The surface this antibody covers is a patch of strands and neighbouring loops, where aromatic side chains lie beside a lysine and an arginine. It belongs to our target, the asymmetrical bis(5'-nucleosyl)-tetraphosphatase of Candidatus Dependentiae.

Here is the target: MKKEFSAGVIVYKLNEKNERMYLLLLYPRGYWDFAKGKLENQESNIEAAIRELKEETNLEANIDINFEYNLEYFFKDYKGQMVHKHVIFFTGQAISQDVVLSQEHLNFQWANFQDSLKQLTFENAKSALTKAEEFLKTS

And here is our starting Fv: VH: EVQLVESGGGLVQPGGSLRLSCAASGFNIFFFSIHWVRQAPGKGLEWLGEIQLDNGITDYADSVKGRFTISADTSKNTAYLQMNSLRAEDTAVYYCARGEIQNVAPGFDYWGQGTLVTVSS VL: DIQMTQSPSSLSASVGDRVTITCRASQDISILLAWYQQKPGKAPKLLIYSADSLQSGVPSRFSGSGSGTDFTLTISSLQPEDFATYYCQQLYSPPYTFGQGTKVEIK

Co-folded model of the target and the binder:
Amino acid sequence: MKKEFSAGVIVYKLNEKNERMYLLLLYPRGYWDFAKGKLENQESNIEAAIRELKEETNLEANIDINFEYNLEYFFKDYKGQMVHKHVIFFTGQAISQDVVLSQEHLNFQWANFQDSLKQLTFENAKSALTKAEEFLKTS
Amino acid sequence: EVQLVESGGGLVQPGGSLRLSCAASGFNIFFFSIHWVRQAPGKGLEWLGEIQLDNGITDYADSVKGRFTISADTSKNTAYLQMNSLRAEDTAVYYCARGEIQNVAPGFDYWGQGTLVTVSS
Amino acid sequence: DIQMTQSPSSLSASVGDRVTITCRASQDISILLAWYQQKPGKAPKLLIYSADSLQSGVPSRFSGSGSGTDFTLTISSLQPEDFATYYCQQLYSPPYTFGQGTKVEIK
């Protein structure tokens, strides 16, 4: 079975009321998820996550080094082959606030925790967000 | 609430055709896979095929490949099983079931109630 | 095609018994195995996914184990509502084949 490794950042900012807002991206196939992408050229997971955030959104973030969330799932690629996907998510506070989407994404949304749960398409992404929120509340 | 409802079963002669529907509610079929499974009287479960709408993948068991076609209409949130060149051995209860396309839970978490197809002279 | 072989085909047991059902795949399927319960006239119900993970709403007396080719469903203390037919299914590659089933009957 083919294996695939990706990394991403659950990036957040604080609004004017000090409320945590998370960045969600709309992918071309119509689903909402976080910025993430495949590891390249022997990079570490955190290097890939930072690179993907910058490429997809033009954002930079201060990564919270004590948070990692690993998830795995299975999906069929466009050739119908089963793929075992591994994703590691970091979380971090956006340094810059001006989102400039790459052509890979149709739209973006900053949303609080509850609205992000409603907007995210897949249960594994909702689980990752829940763990990030729990971590950030206690740190 | 998540629900799947099959319809379109009935009596058909050998060589005939029949179209089954799987109406989904409580979720958007575009983000899931829909599977067809049948069970002949007194027999076990047989997986027939699937459709995954987000990437257009279909797959079929050899026993039905070339005779059965799975399709879907996202505007009606409904999947279909077109059955052609029916044979007596196709007599069964036909179920549709939901699978997730990005999940740690490979398995069919929701099933319809089933619809009976009888192929007899 | 991946063949799934269940053992036993049927068994008789009493309420309170520990029941073990096995499923063997003809090739390595990793953890891509599900277990279902089916009662007469009803659709199958998912019990276990990914070999050992309990589906929401399923009683904790059900457990699954295994990886690769050999898998086990265990009912730690059989209840009256557990008399049913049980199926394993591989989800490693199409066609997503089921085992032939194991019927659990009252002794």

Every structure is a computer model, and every effect on binding is predicted from those models, not measured. Antibody residues are labelled heavy or light; all others are the target's. Numbering runs sequentially along each chain, without an antibody scheme. Each design is made from the best so far, the template.

## Design 1

We begin with light S30D in CDR-L1 and light Y92F in CDR-L3. The serine has no regular partner, and the tyrosine rests against M1.

The pair is predicted to be advantageous and becomes the template. Both new residues touch M1, and light I31 gains F74. A closer light-chain fit may explain it, though neither swap can be credited alone.

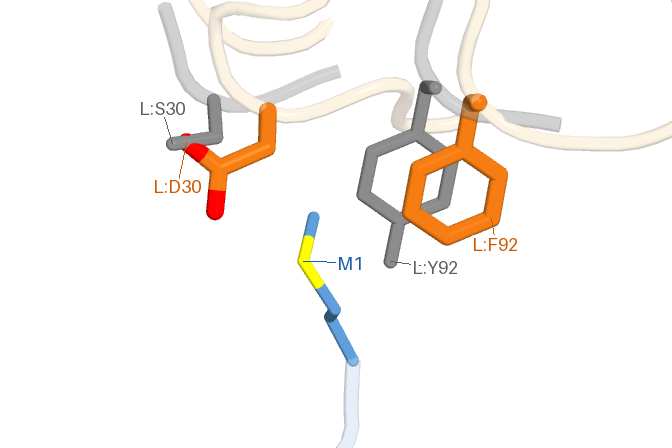
Light S30D and Y92F near target M1, with old side chains gray, new ones orange and the target blue. The close-ups each come from a single predicted structure, whose polar contacts are dashed; the text follows the consensus of the predictions, so the two can differ.

## Design 2

Next come heavy I57L, light L32F and light F92Y. The CDR-H2 isoleucine touches K76 and Y78, the CDR-L1 leucine M1 and F74, and the phenylalanine M1.

This is predicted to be damaging, so the template stays. Heavy L57 trades Y78 for G80, while the light residues keep their partners. Such similar contacts leave the cause unclear.

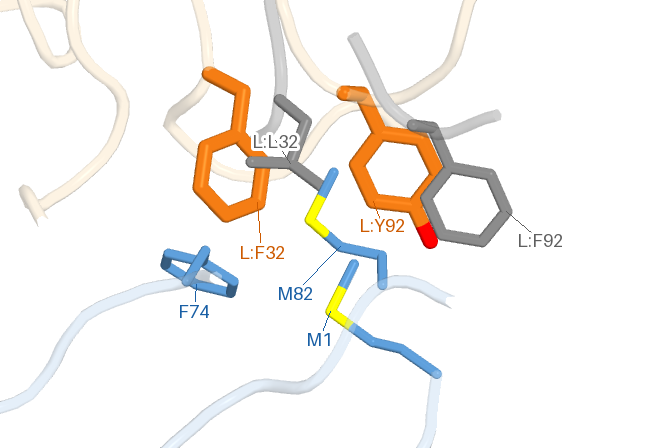
Light L32F and F92Y with target M1, F74 and M82.

## Design 3

In CDR-H3 we try heavy Q102P and V104P. Both old residues lie against Y73, and the glutamine also reaches F122.

The swaps are predicted to be severely damaging, and we drop them. No reliable pose emerges. Proline restricts the backbone and lacks an amide hydrogen, so the loop may lose the shape it needs.

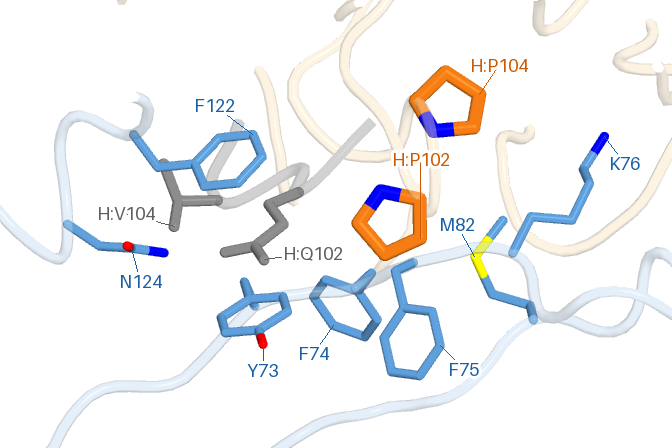
Heavy Q102P and V104P laid onto the earlier pose, near target Y73, F74 and F122.

## Design 4

Now take heavy I57L, heavy Q102E and light F92V. The isoleucine meets K76 and Y78, the glutamine Y73 and F122, and the phenylalanine M1.

Together they are predicted to be advantageous, and all carry forward. In a shifted pose, heavy E102 forms a salt bridge with R29, hydrogen-bonds to Y31, and touches F75 and F122. Heavy L57 moves to K79, and light V92 grazes M82. Heavy Q52 and N55 bond to the backbone of D77 and Y78, while heavy D59 loses its bridge to K76. The new polar contacts plausibly outweigh the losses.

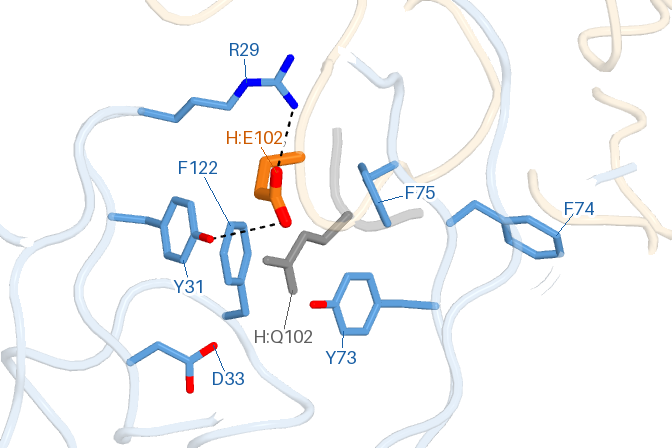
Heavy Q102E among target R29, Y31, F75 and F122.

## Design 5

Here the swaps are heavy I101D and light V92M. The CDR-H3 isoleucine nestles against R29 and K76, hydrogen-bonding to both through its backbone; the valine skims M82.

The result is predicted to be strongly damaging and is set aside. Heavy D101 bridges to R29, but the pose moves and the bonds to D77 and Y78 vanish. Light M92 still only skims M82. A charge pair seems a poor substitute for the isoleucine's hydrophobic fit, though the methionine may contribute.

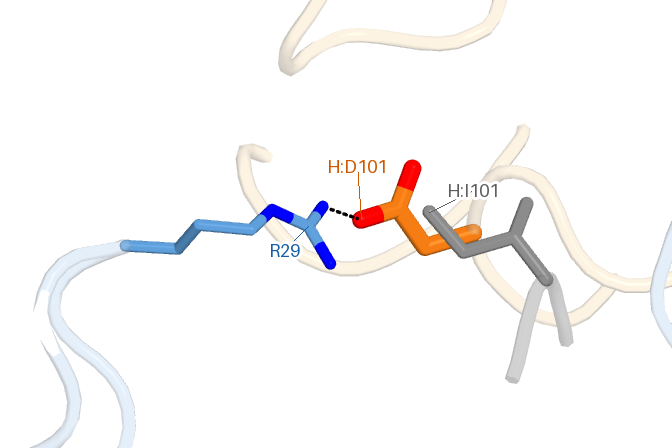
Heavy I101D beside target R29, with the old binder laid onto the new pose.

## Design 6

Consider heavy F32Y, N103D and V104I. The CDR-H1 phenylalanine makes no lasting contact. The asparagine touches Y73 and F122 and hydrogen-bonds to N124, the valine touches F74 and F75, and both make backbone bonds with F74.

These swaps are predicted to be damaging, and the template stands. Heavy D103 loses F122 and N124, heavy I104 trades F75 for M82, and heavy Y32 stays unengaged. The pose shifts, breaking the bonds to D77 and Y78, which probably adds to the cost.

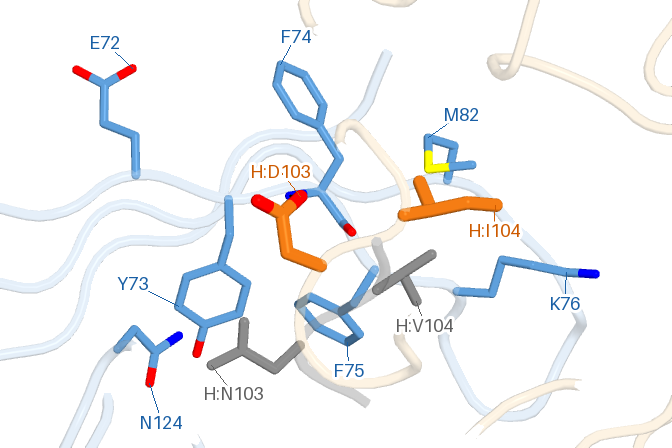
Heavy N103D and V104I with target Y73, F74, F75, M82 and N124.

## Design 7

We turn to heavy N55I and E102Q. The CDR-H2 asparagine bonds to the Y78 backbone, while the glutamate engages R29, Y31, F75 and F122.

The combination is predicted to be advantageous, giving us a new template. The pose shifts: heavy I55 lies against R29 and Y78, heavy Q102 returns to Y73 and F122, heavy L57 meets K76, and heavy I101 regains F122. Nonpolar contact with rings and long side-chain stems apparently repays the lost polar bonds.

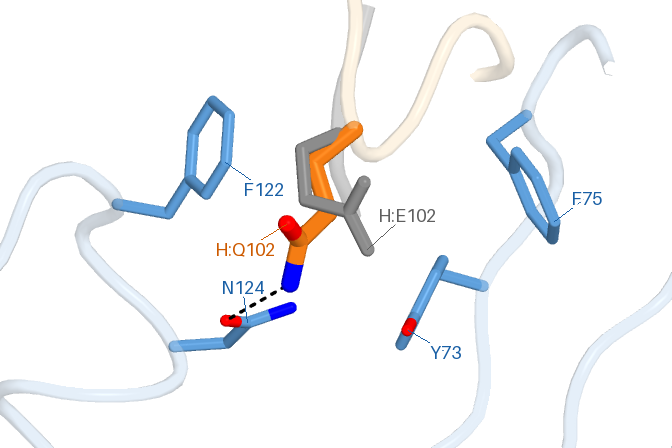
Heavy E102Q near target Y73 and F122, with the old binder laid onto the new pose.

## Design 8

Now come heavy D54F and N103D. The CDR-H2 aspartate has a salt bridge with R29; the asparagine only brushes Y73 and F74.

This pair is predicted to be damaging and is discarded. Heavy F54 spreads over R29, Y31 and F122, and heavy D103 makes a backbone bond with F74. But the R29 bridge is gone and heavy I55 loses R29 too, perhaps costing more than the ring supplies.

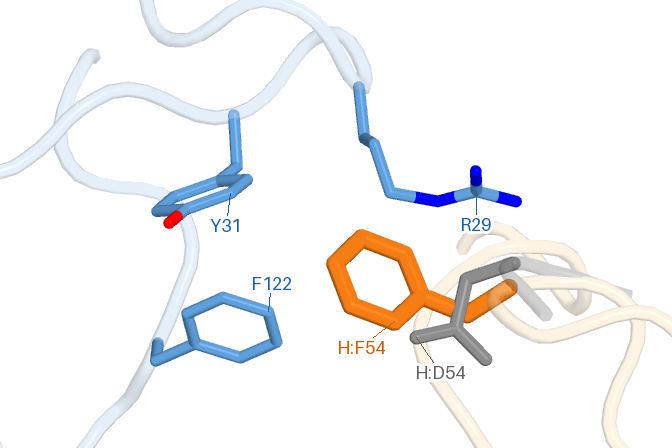
Heavy D54F with target R29, Y31 and F122.

## Design 9

Heavy F32Y and light D30S both replace residues without a consistent partner in this template.

They are predicted to be tolerated, with essentially no change, so we keep the template. Heavy Y32 remains unengaged, light S30 grazes F74, and heavy A105 picks up F74. Both swapped positions seem peripheral in this pose.

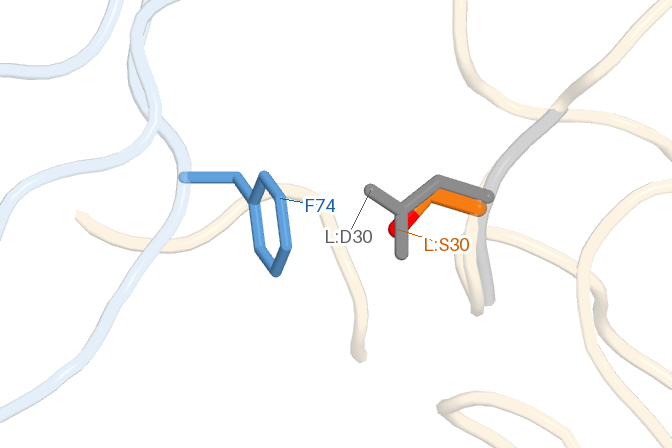
Light D30S beside target F74.

## Design 10

Within CDR-H2 we try heavy D54T, I55H and L57G. The aspartate bridges to R29, the isoleucine covers R29 and Y78, and the leucine meets K76.

The set is predicted to be damaging, and we leave it behind. Heavy T54 bonds to R29 through its own backbone, heavy H55 bonds to the K76 backbone, and heavy G57 loses contact. Light Y96 also loses its bond to K76. The new bonds probably cannot replace the R29 charge pair and the hydrophobic cover.

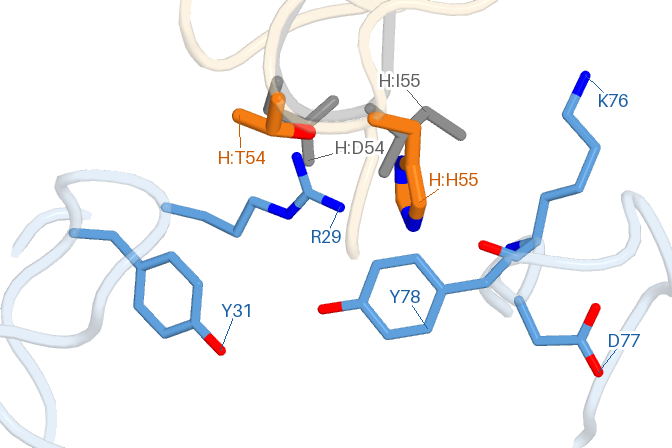
Heavy D54T and I55H with target R29, K76 and Y78.

## Design 11

Heavy Q102E and N103D turn neighbouring amides into acids. The glutamine rests on Y73 and F122, and the asparagine lightly touches Y73 and F74.

The change is predicted to be tolerated, roughly neutral, and the template stays. Heavy E102 keeps both rings and bonds to N124; heavy D103 meets Y73 and bonds to the F74 backbone. These bonds may just offset the cost of taking charges out of water.

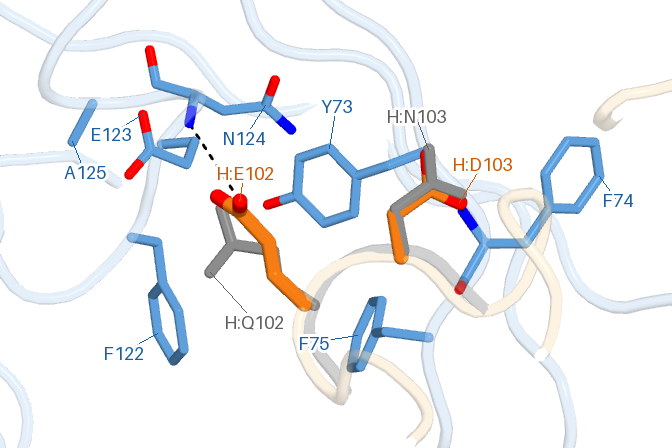
Heavy Q102E and N103D among target Y73, F74, F122 and N124.

## Design 12

Next are heavy I55E, where the isoleucine contacts R29 and Y78, and heavy Q102Y, where the glutamine contacts Y73 and F122.

This design is predicted to be highly damaging and is dropped. Without a trustworthy pose, we have no new contacts to read. The glutamate may spoil a hydrophobic contact, or the tyrosine may crowd the aromatic patch.

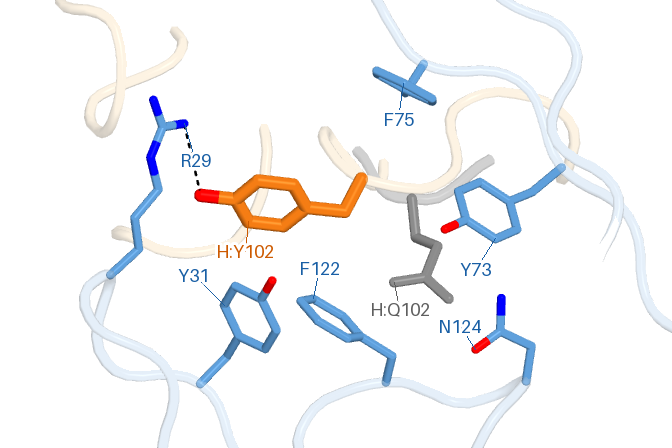
Heavy Q102Y with target Y73, F75 and F122.

## Design 13

Here we combine heavy Q102E, light I29V and light V92F. The glutamine sits against Y73 and F122, the isoleucine has no regular partner, and the valine grazes M1 and M82.

The swaps are predicted to be damaging, so none is kept. Light F92 rests on M1 and light V29 stays unengaged, while heavy I55 loses R29. Heavy E102 keeps both rings but lies near target D33. Repulsion may contribute here; in designs 4 and 11, this glutamate has polar partners that could compensate.

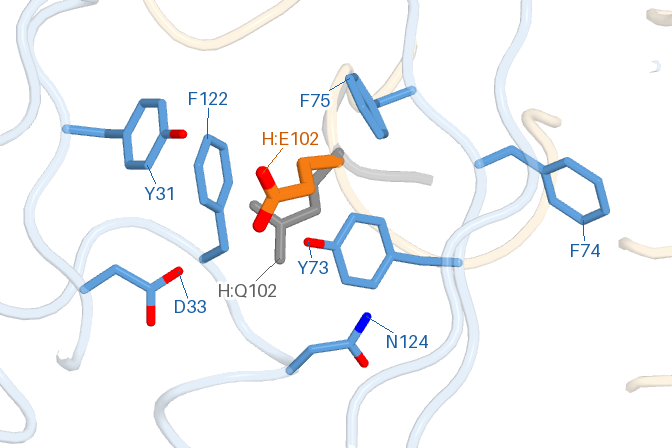
Heavy Q102E with target D33, Y73 and F122.

## Design 14

Now take heavy I101A and N103D. The isoleucine leans on F122, and the asparagine skims Y73 and F74.

The pair is predicted to be damaging, leaving the template unchanged. Heavy A101 only brushes F74, heavy D103 moves to F122 and E123, and heavy D54 loses its R29 bridge. The smaller alanine may let the loop resettle, though neither swap is tested alone.

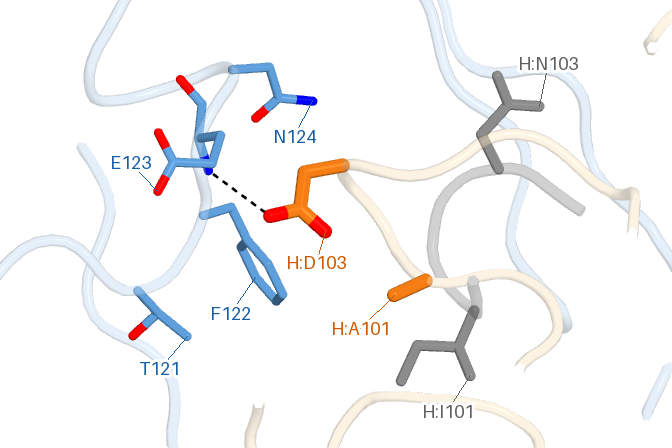
Heavy I101A and N103D near target F122 and E123, with the old binder laid onto the new pose.

## What this target wants

Our best is design 7, carrying heavy N55I and I57L with light S30D and Y92V. It is predicted to bind far better than the start, with moderate confidence in the modelled interface.

Here is its sequence: VH: EVQLVESGGGLVQPGGSLRLSCAASGFNIFFFSIHWVRQAPGKGLEWLGEIQLDIGLTDYADSVKGRFTISADTSKNTAYLQMNSLRAEDTAVYYCARGEIQNVAPGFDYWGQGTLVTVSS VL: DIQMTQSPSSLSASVGDRVTITCRASQDIDILLAWYQQKPGKAPKLLIYSADSLQSGVPSRFSGSGSGTDFTLTISSLQPEDFATYYCQQLVSPPYTFGQGTKVEIK

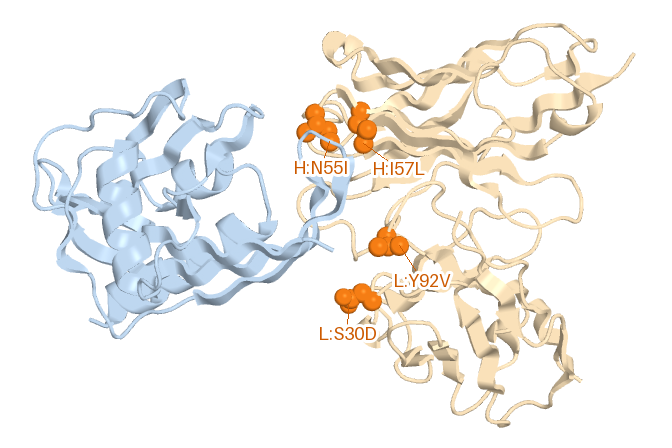
The final complex, with the target pale blue, the binder pale orange and side chains changed from the start as orange spheres.

In CDR-H2, the predictions favor acids at heavy 50 and 54, pairing with K76 and R29, and aliphatic residues at heavy 55 and 57, covering R29, Y78 and K76. In CDR-H3, they favor isoleucine at heavy 101 against F122 and glutamine at heavy 102 against Y73 and F122; glutamate there depends on its surroundings.

Around these, heavy F31 covers G30, Y31 and T121, light I31 and L32 give F74 hydrophobic partners, and light Y96 hydrogen-bonds to K76. Of this group only light L32 is ever swapped, and heavy E50 is also untested.

Because swaps come in groups, the warnings are inferences. The predictions favor keeping proline out of heavy 102 and 104, and not combining an acid at heavy 55 with a bulky ring at heavy 102. They also discourage shrinking or charging heavy 101, and stripping CDR-H2 of its acidic and aliphatic contacts.